Reshaping a minibinder against a MEKHLA domain-containing protein

A phenylalanine at the end of a helix was the landmark of this site on a bacterial MEKHLA domain-containing protein. Facing it was a minibinder of 92 residues. Every structure and every shift in binding you will meet here was computed, not measured.

The target read: MKQYPSPENGYLHEHADLLISSYQRLTGKKLIDSRHVDIGKALFDADFVVVSHGTESDPIFNYGNKSALKSFELSWSEFVALPSRKSAKPLDRDERQDLLARVTAFGFIDDYRGLRISSTGRTFWIENATVWNLIDNNGAFRGQAAMFKP

The starting binder read: DEVYRIQEEVYRNLLKVLKAPGTPEDFMEDLYRKIMELELLAGEARWKRREAEEAGLSPEEIAELLADVMRQVREKRREIMALFEEFDRANQ

Folding the sequences together gives this model.
Amino acid sequence: MKQYPSPENGYLHEHADLLISSYQRLTGKKLIDSRHVDIGKALFDADFVVVSHGTESDPIFNYGNKSALKSFELSWSEFVALPSRKSAKPLDRDERQDLLARVTAFGFIDDYRGLRISSTGRTFWIENATVWNLIDNNGAFRGQAAMFKP
Amino acid sequence: DEVYRIQEEVYRNLLKVLKAPGTPEDFMEDLYRKIMELELLAGEARWKRREAEEAGLSPEEIAELLADVMRQVREKRREIMALFEEFDRANQ
């Protein structure tokens, strides 16, 4: 359902605003350094990975910037059809439950470490990744996001 | 710090809930909504503290500045713990 980020849709401006504002509200830090920049384009073109998924029980990615698409070696259409659990080495249930409990209880974590798998089977470690909850202006939970440097 | 200790308490109790089979969806929705309200208050408290420290306020001035948000944090904590107590009773 999510369309490819393009000038015509402001590079998914509403979703980019959700990602950026939730990050700032929860962490107190700025994800994008400058307010005068087109935030949708700035996020899509950023040199760090940003991904997000929605609220369904087996969440599927609903956003990945260009850095994410490069790291996972996927097109946009492939990425937003991918369950987020398939982008990582299968982990035991206790580790996944613990991560969920931490992000839910604290709103974010910024020392996350994990092994990721690209579509071609290439593995890579992410370290010091930030995971945060997405909360809209009405206070409703919209999913989760992660940021890491490739 | 008090906010961190509260969130740690929530984390420990949330793990118990997540490991239990069959917890009703409407209970989980209410619980998550209240926890999310807490995490927004926690973020506000952290942001205000950082700003006050950067402005050079004393610990006493910072405590006064944060008094209202901390009152709300403690109130939200009580609401959340009431839900965890309800869960414990239902699963005894």
């Amino acid at each position: 359902m999510k369309q490819y980020p393009s000038p015509e849709n402001g590079y998914l401006h509403e979703h980019a605003d959700l990602l950026i504002s939730s990050y700032q509200r929860l962490t107190g830090k700025k994800l994008i350094d400058s307010r005068h920049v087109d935030i949708g384009k700035a996020l899509f073109d950023a040199d760090f990975v940003v991904v997000s998924h929605g609220t369904e029980s087996d969440p599927i990615f609903n956003y990945g910037n260009k850095s994410a698409l490069k790291s996972f070696e996927l097109s946009w259409s492939e990425f937003v059809a991918l369950p987020s659990r398939k982008s990582a080495k299968p982990l035991d249930r206790d580790e996944r439950q613990d991560l969920l409990a931490r992000v839910t209880a604290f709103g974010f974590i910024d020392d996350y470490r994990g092994l990721r798998i690209s579509s071609t089977g290439r593995t890579f470690w992410i370290e010091n990744a930030t995971v945060w909850n997405l909360i809209d202006n009405n206070g409703a939970f919209r999913g989760q996001a992660a940021m890491f440097k490739p | 710090d008090e906010v961190y200790r509260i969130q740690e308490e929530v984390y420990r109790n949330l793990l118990k809930v997540l490991k239990a089979p069959g917890t009703p969806e409407d209970f989980m929705e209410d619980l998550y909504r209240k926890i999310m309200e807490l995490e927004l208050l926690a973020g506000e408290a952290r942001w205000k503290r950082r700003e006050a420290e950067e402005a050079g306020l004393s610990p006493e001035e910072i405590a006064e500045l944060l008094a209202d948000v901390m009152r709300q944090v403690r109130e939200k904590r009580r609401e959340i713990m009431a839900l965890f107590e309800e869960f414990d009773r239902a699963n005894q």

Two binder helices formed the interface. On the first, Y4 and Q7 leaned on that phenylalanine, target F106, while V10, Y11, L14, L15 and L18 followed the target helix from A105 back to Q97. On the second, Y32 and I35 met target T104, M36 and L40 shared target I135, E39 lay against target G107, and R50 reached the backbone of target G28. Each variant was made from the best design so far, which I will call the parent.

We begin with Q7F and Y11K, whose joint effect on predicted binding was strongly unfavorable. Binder Q7 had hydrogen bonded to the backbone of target A105, which phenylalanine could only rest against. K11 replaced the tyrosine's hydrogen bond to target D98 with a salt bridge, and elsewhere binder L18 lost its backbone hydrogen bond to target Q97. The new charge pair apparently could not cover the losses, though neither change can be blamed alone.

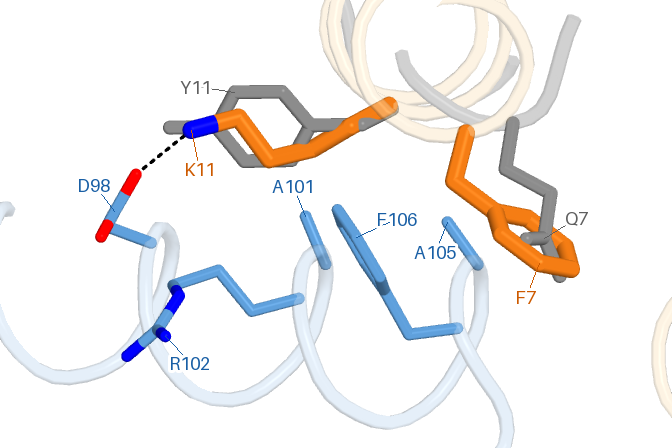
Q7F and Y11K are shown near target D98, A105 and F106, with old side chains gray, new ones orange and target residues blue. Dashes in these pictures mark polar contacts in a single prediction; the text follows the consensus of the predictions, so the two can differ.

According to the prediction, the variant with E39K and R46H bound worse than the parent. Reversing the charge at binder position 39 removed a hydrogen bond to target N133, although the lysine added packing against target L26 and F106. Position 46, farther along the second helix, only grazed the target with either residue.

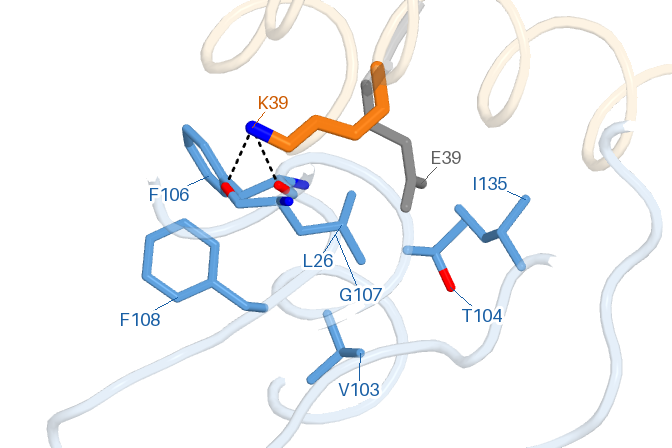
E39K is shown among target L26, F106 and G107.

The calculation placed E8Q far below the parent. Binder E8, on the first helix, had merely brushed target F106, yet with a neutral amide there, no reliable binding arrangement emerged. So slight a contact did not explain the loss.

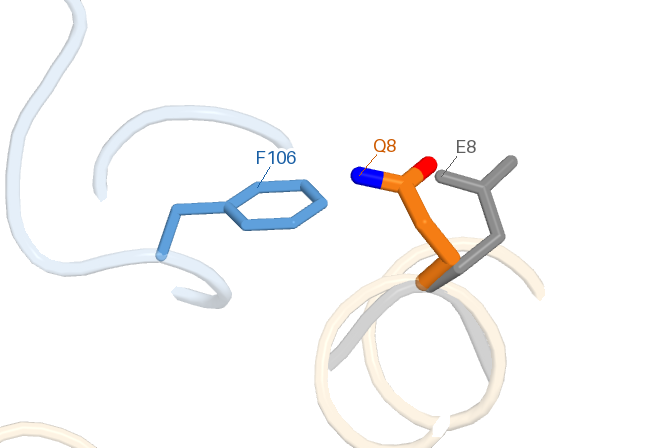
E8Q is shown beside target F106, with the variant laid onto the parent's pose.

The variant with Y4I and L40V was expected to bind much more weakly than the parent. Binder Y4 had rested on target F106, and L40 on target R25 and I135. Both replacements were smaller and branched near the backbone, which can cost reach and helix stability, but the modelled complex was too uncertain to show what happened.

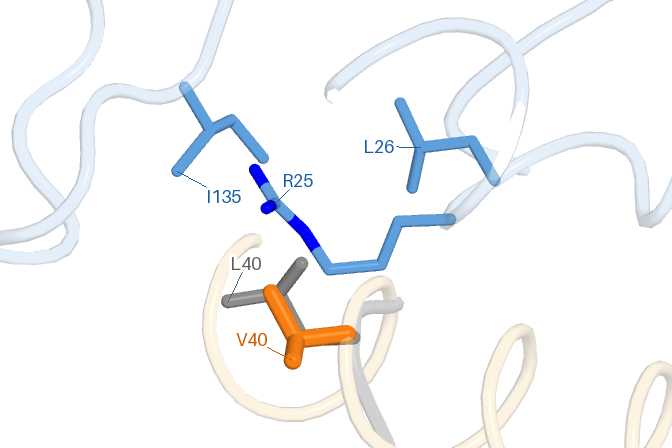
L40V is shown with target R25, L26 and I135.

After W47H, the binder showed a large loss in predicted affinity. This second-helix tryptophan had only skimmed target G28, and the variant could not be placed with confidence. Perhaps a large nonpolar ring mattered, but the contacts offered little explanation.

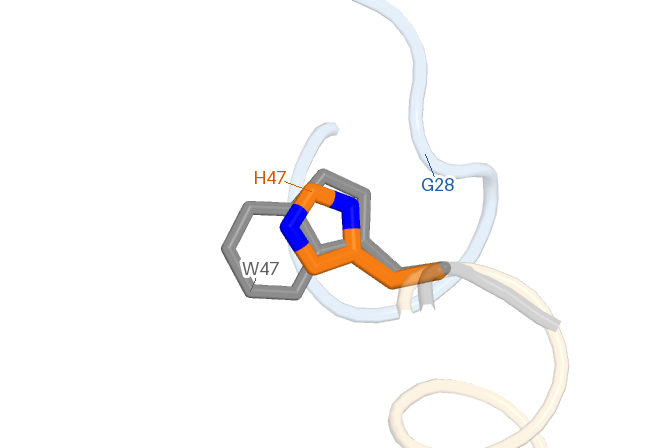
W47H is shown near target G28, superimposed on the parent's pose.

The change L14H was neutral for predicted binding. Histidine sat against target A101 and T104 just as leucine had, and binder L18 picked up packing with target Q97. The position seemed to tolerate a more polar side chain, but the parent kept its leucine.

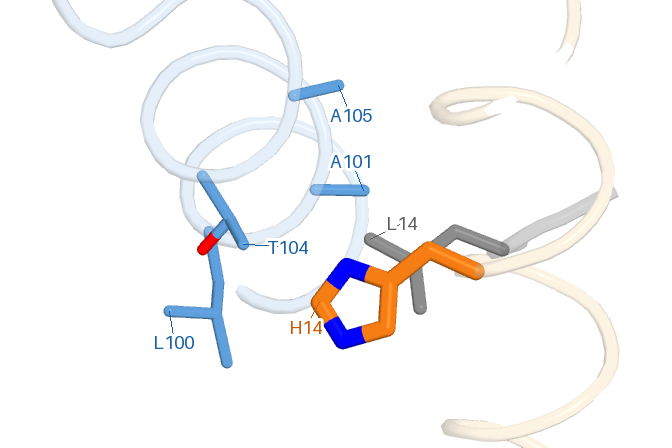
L14H is shown facing target A101 and T104.

One residue along, L15H was predicted to bind far worse than the parent. The leucine had covered target A101, and the variant gave no trustworthy pose. A rigid, polar ring may have fitted poorly over that alanine, even though the neighboring position had accepted one.

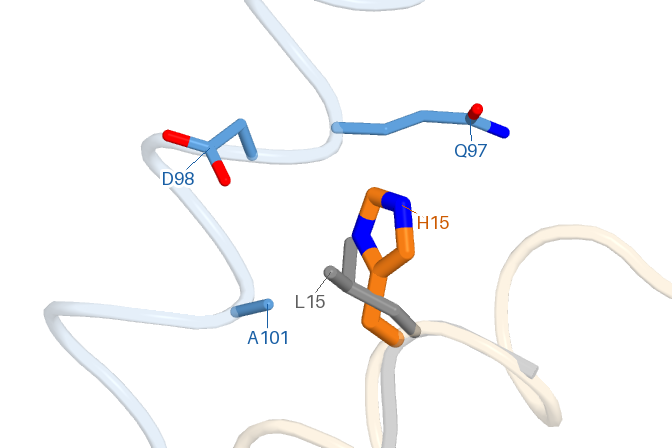
L15H is shown by target Q97, D98 and A101, overlaid on the parent's pose.

The computed comparison put L18M above the parent. Methionine kept the leucine's contacts with target L100 and A101, and packed against target Q97 where there had been a backbone hydrogen bond. Binder W47 also gained contact with target K30. The longer, more flexible chain probably followed the target helix better. This variant became the parent.

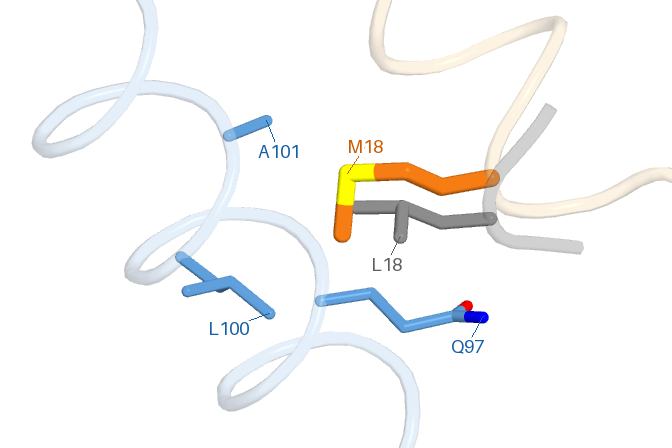
L18M is shown against target Q97, L100 and A101.

On this new parent, E8Q was expected to weaken binding greatly. As before, the glutamate had hardly met target F106, and the variant's placement was uncertain. The repeat suggested that the charge mattered.

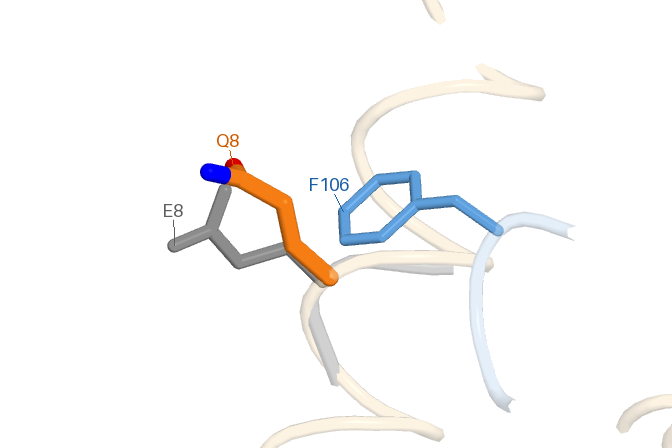
E8Q is shown next to target F106, laid onto the pose of its parent.

After Y4E, predicted affinity stayed about level with the parent's. The tyrosine's packing on target F106 dwindled to a glancing touch from glutamate, so that aromatic contact looked dispensable. The change was not carried forward.

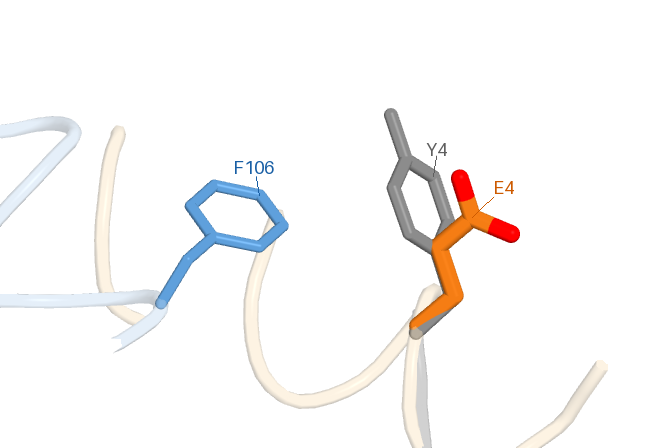
Y4E is shown alongside target F106.

The effect of E8N was strongly unfavorable for predicted binding. Asparagine, like glutamate, only brushed target F106, so the contacts again gave no answer. Amides of two lengths had now fared badly, which pointed toward the missing negative charge.

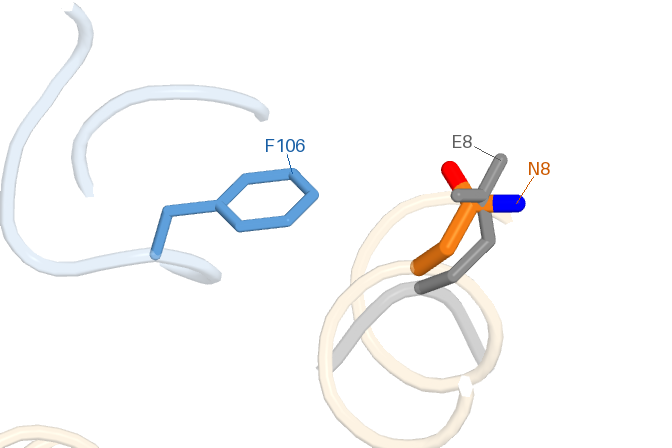
E8N is shown with target F106.

By prediction, the variant with K19R and E39T bound better than the parent. Binder position 19 stayed at the fringe of target Q97. Threonine at 39 gave up the hydrogen bond to target N133 but still lay against target F106 and G107, while binder Y11 lost its packing on F106. A short, uncharged side chain may have suited the end of the target helix, although neither change was tested alone. Both went into the new parent.

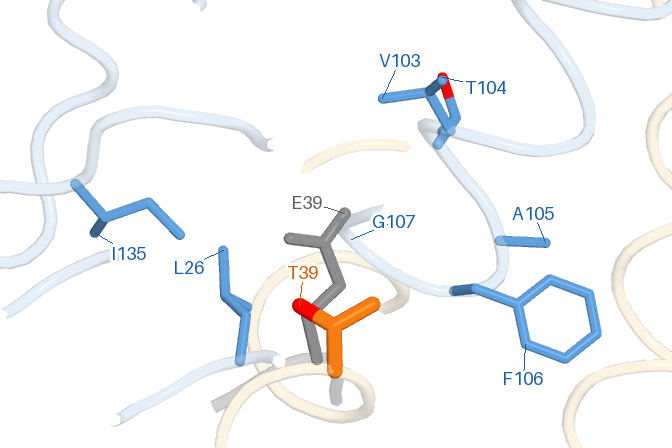
E39T is shown near target L26, F106 and G107.

The calculation set W47F roughly level with the parent. By now the tryptophan lay across target Q24, G28 and K30, and phenylalanine held on to Q24 and G28. A smaller nonpolar ring seemed sufficient, but tryptophan stayed.

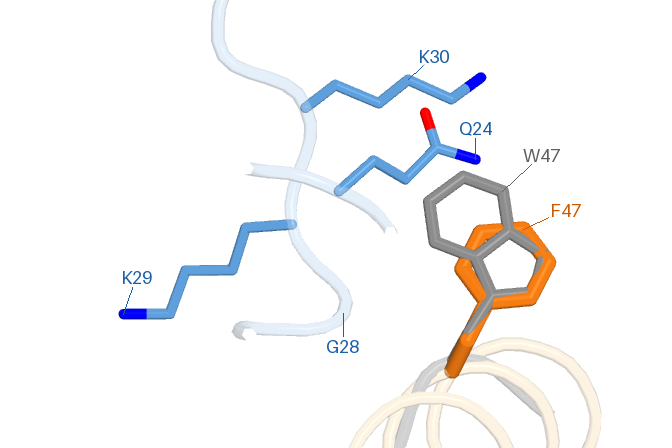
W47F is shown beside target Q24, G28 and K30.

With T39Q and W47L, the binder was expected to hold the target more weakly than the parent did. Glutamine kept the packing on target F106 and G107 and added a hydrogen bond to the backbone of target T104. Leucine lost target K30, as phenylalanine had. The cost could have come from extra length at 39 or the missing ring at 47.

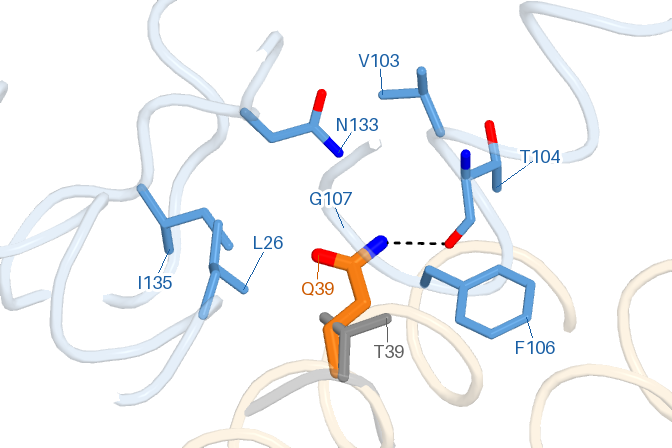
T39Q is shown among target T104, F106 and G107.

After I35K and M36A, predicted affinity fell steeply. Binder I35 had nestled against target T104 and A105, and M36 against target I135. No dependable pose emerged, but adding a charge and trimming its neighbor plausibly dismantled a nonpolar patch on the second helix.

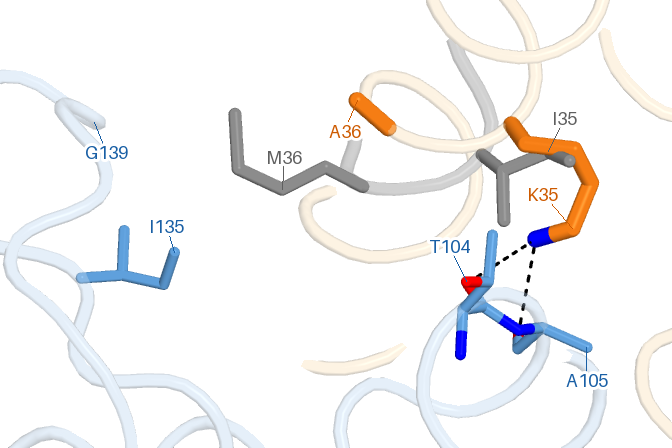
I35K and M36A are shown with target T104, A105 and I135.

Together, L15S and R50E were about neutral for predicted binding, and neither was kept. Serine scarcely reached target A101, and glutamate lost the arginine's hydrogen bond to the backbone of target G28. Binder W47 let go of target Q24 and G28, while binder Y11 and L40 gained target F106 and L26 respectively, perhaps in compensation. Histidine's trouble at 15 may therefore have been shape more than polarity.

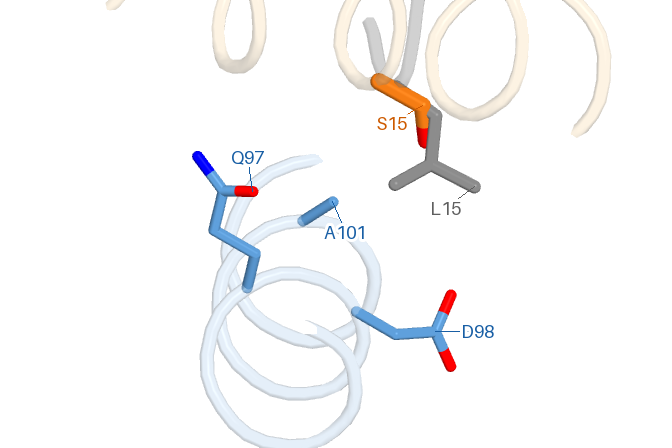
L15S is shown facing target Q97, D98 and A101.

The prediction had L40Y binding worse than the parent. Tyrosine kept contact with target I135 but exchanged target R25 for G139. The larger ring may not have fitted where leucine had bridged R25 and I135.

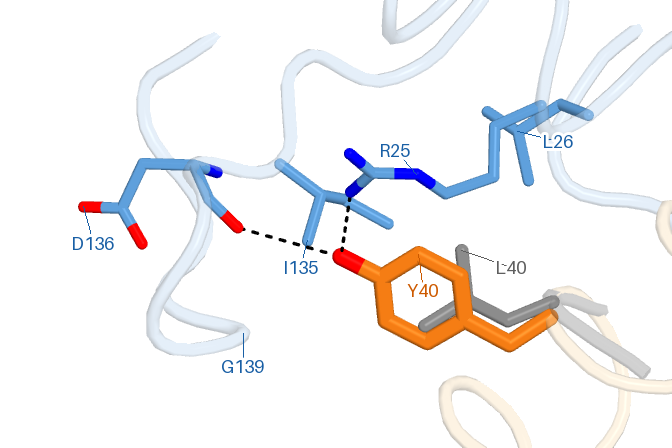
L40Y is shown near target R25, I135 and G139.

The best design overall thus carried L18M, K19R and E39T, and was predicted to bind far better than the start. In its confidently modelled interface, binder E8 formed a salt bridge with target R102, a possible clue to that position's sensitivity.

Its sequence read: DEVYRIQEEVYRNLLKVMRAPGTPEDFMEDLYRKIMELTLLAGEARWKRREAEEAGLSPEEIAELLADVMRQVREKRREIMALFEEFDRANQ

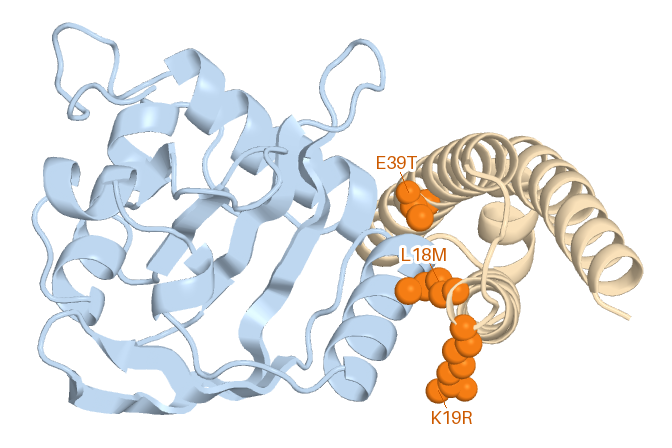
The whole final complex is shown with the target pale blue, the binder pale orange and the side chains that differ from the start as orange spheres.

So what did this target want? On the binder's first helix, the predictions favored a mostly nonpolar face along target Q97 to A105, with methionine at 18 and a negative charge at 8. They favored keeping the hydrogen-bonding Q7 and Y11, which were tested only as a pair, while positions 4 and 14 were more forgiving. On the second helix, they favored leucine at 40, a large nonpolar ring at 47 and, on the evidence of paired changes, nonpolar residues at 35 and 36 and a compact threonine at 39. They argued against neutral amides at 8, histidine at 15 or 47, and tyrosine at 40.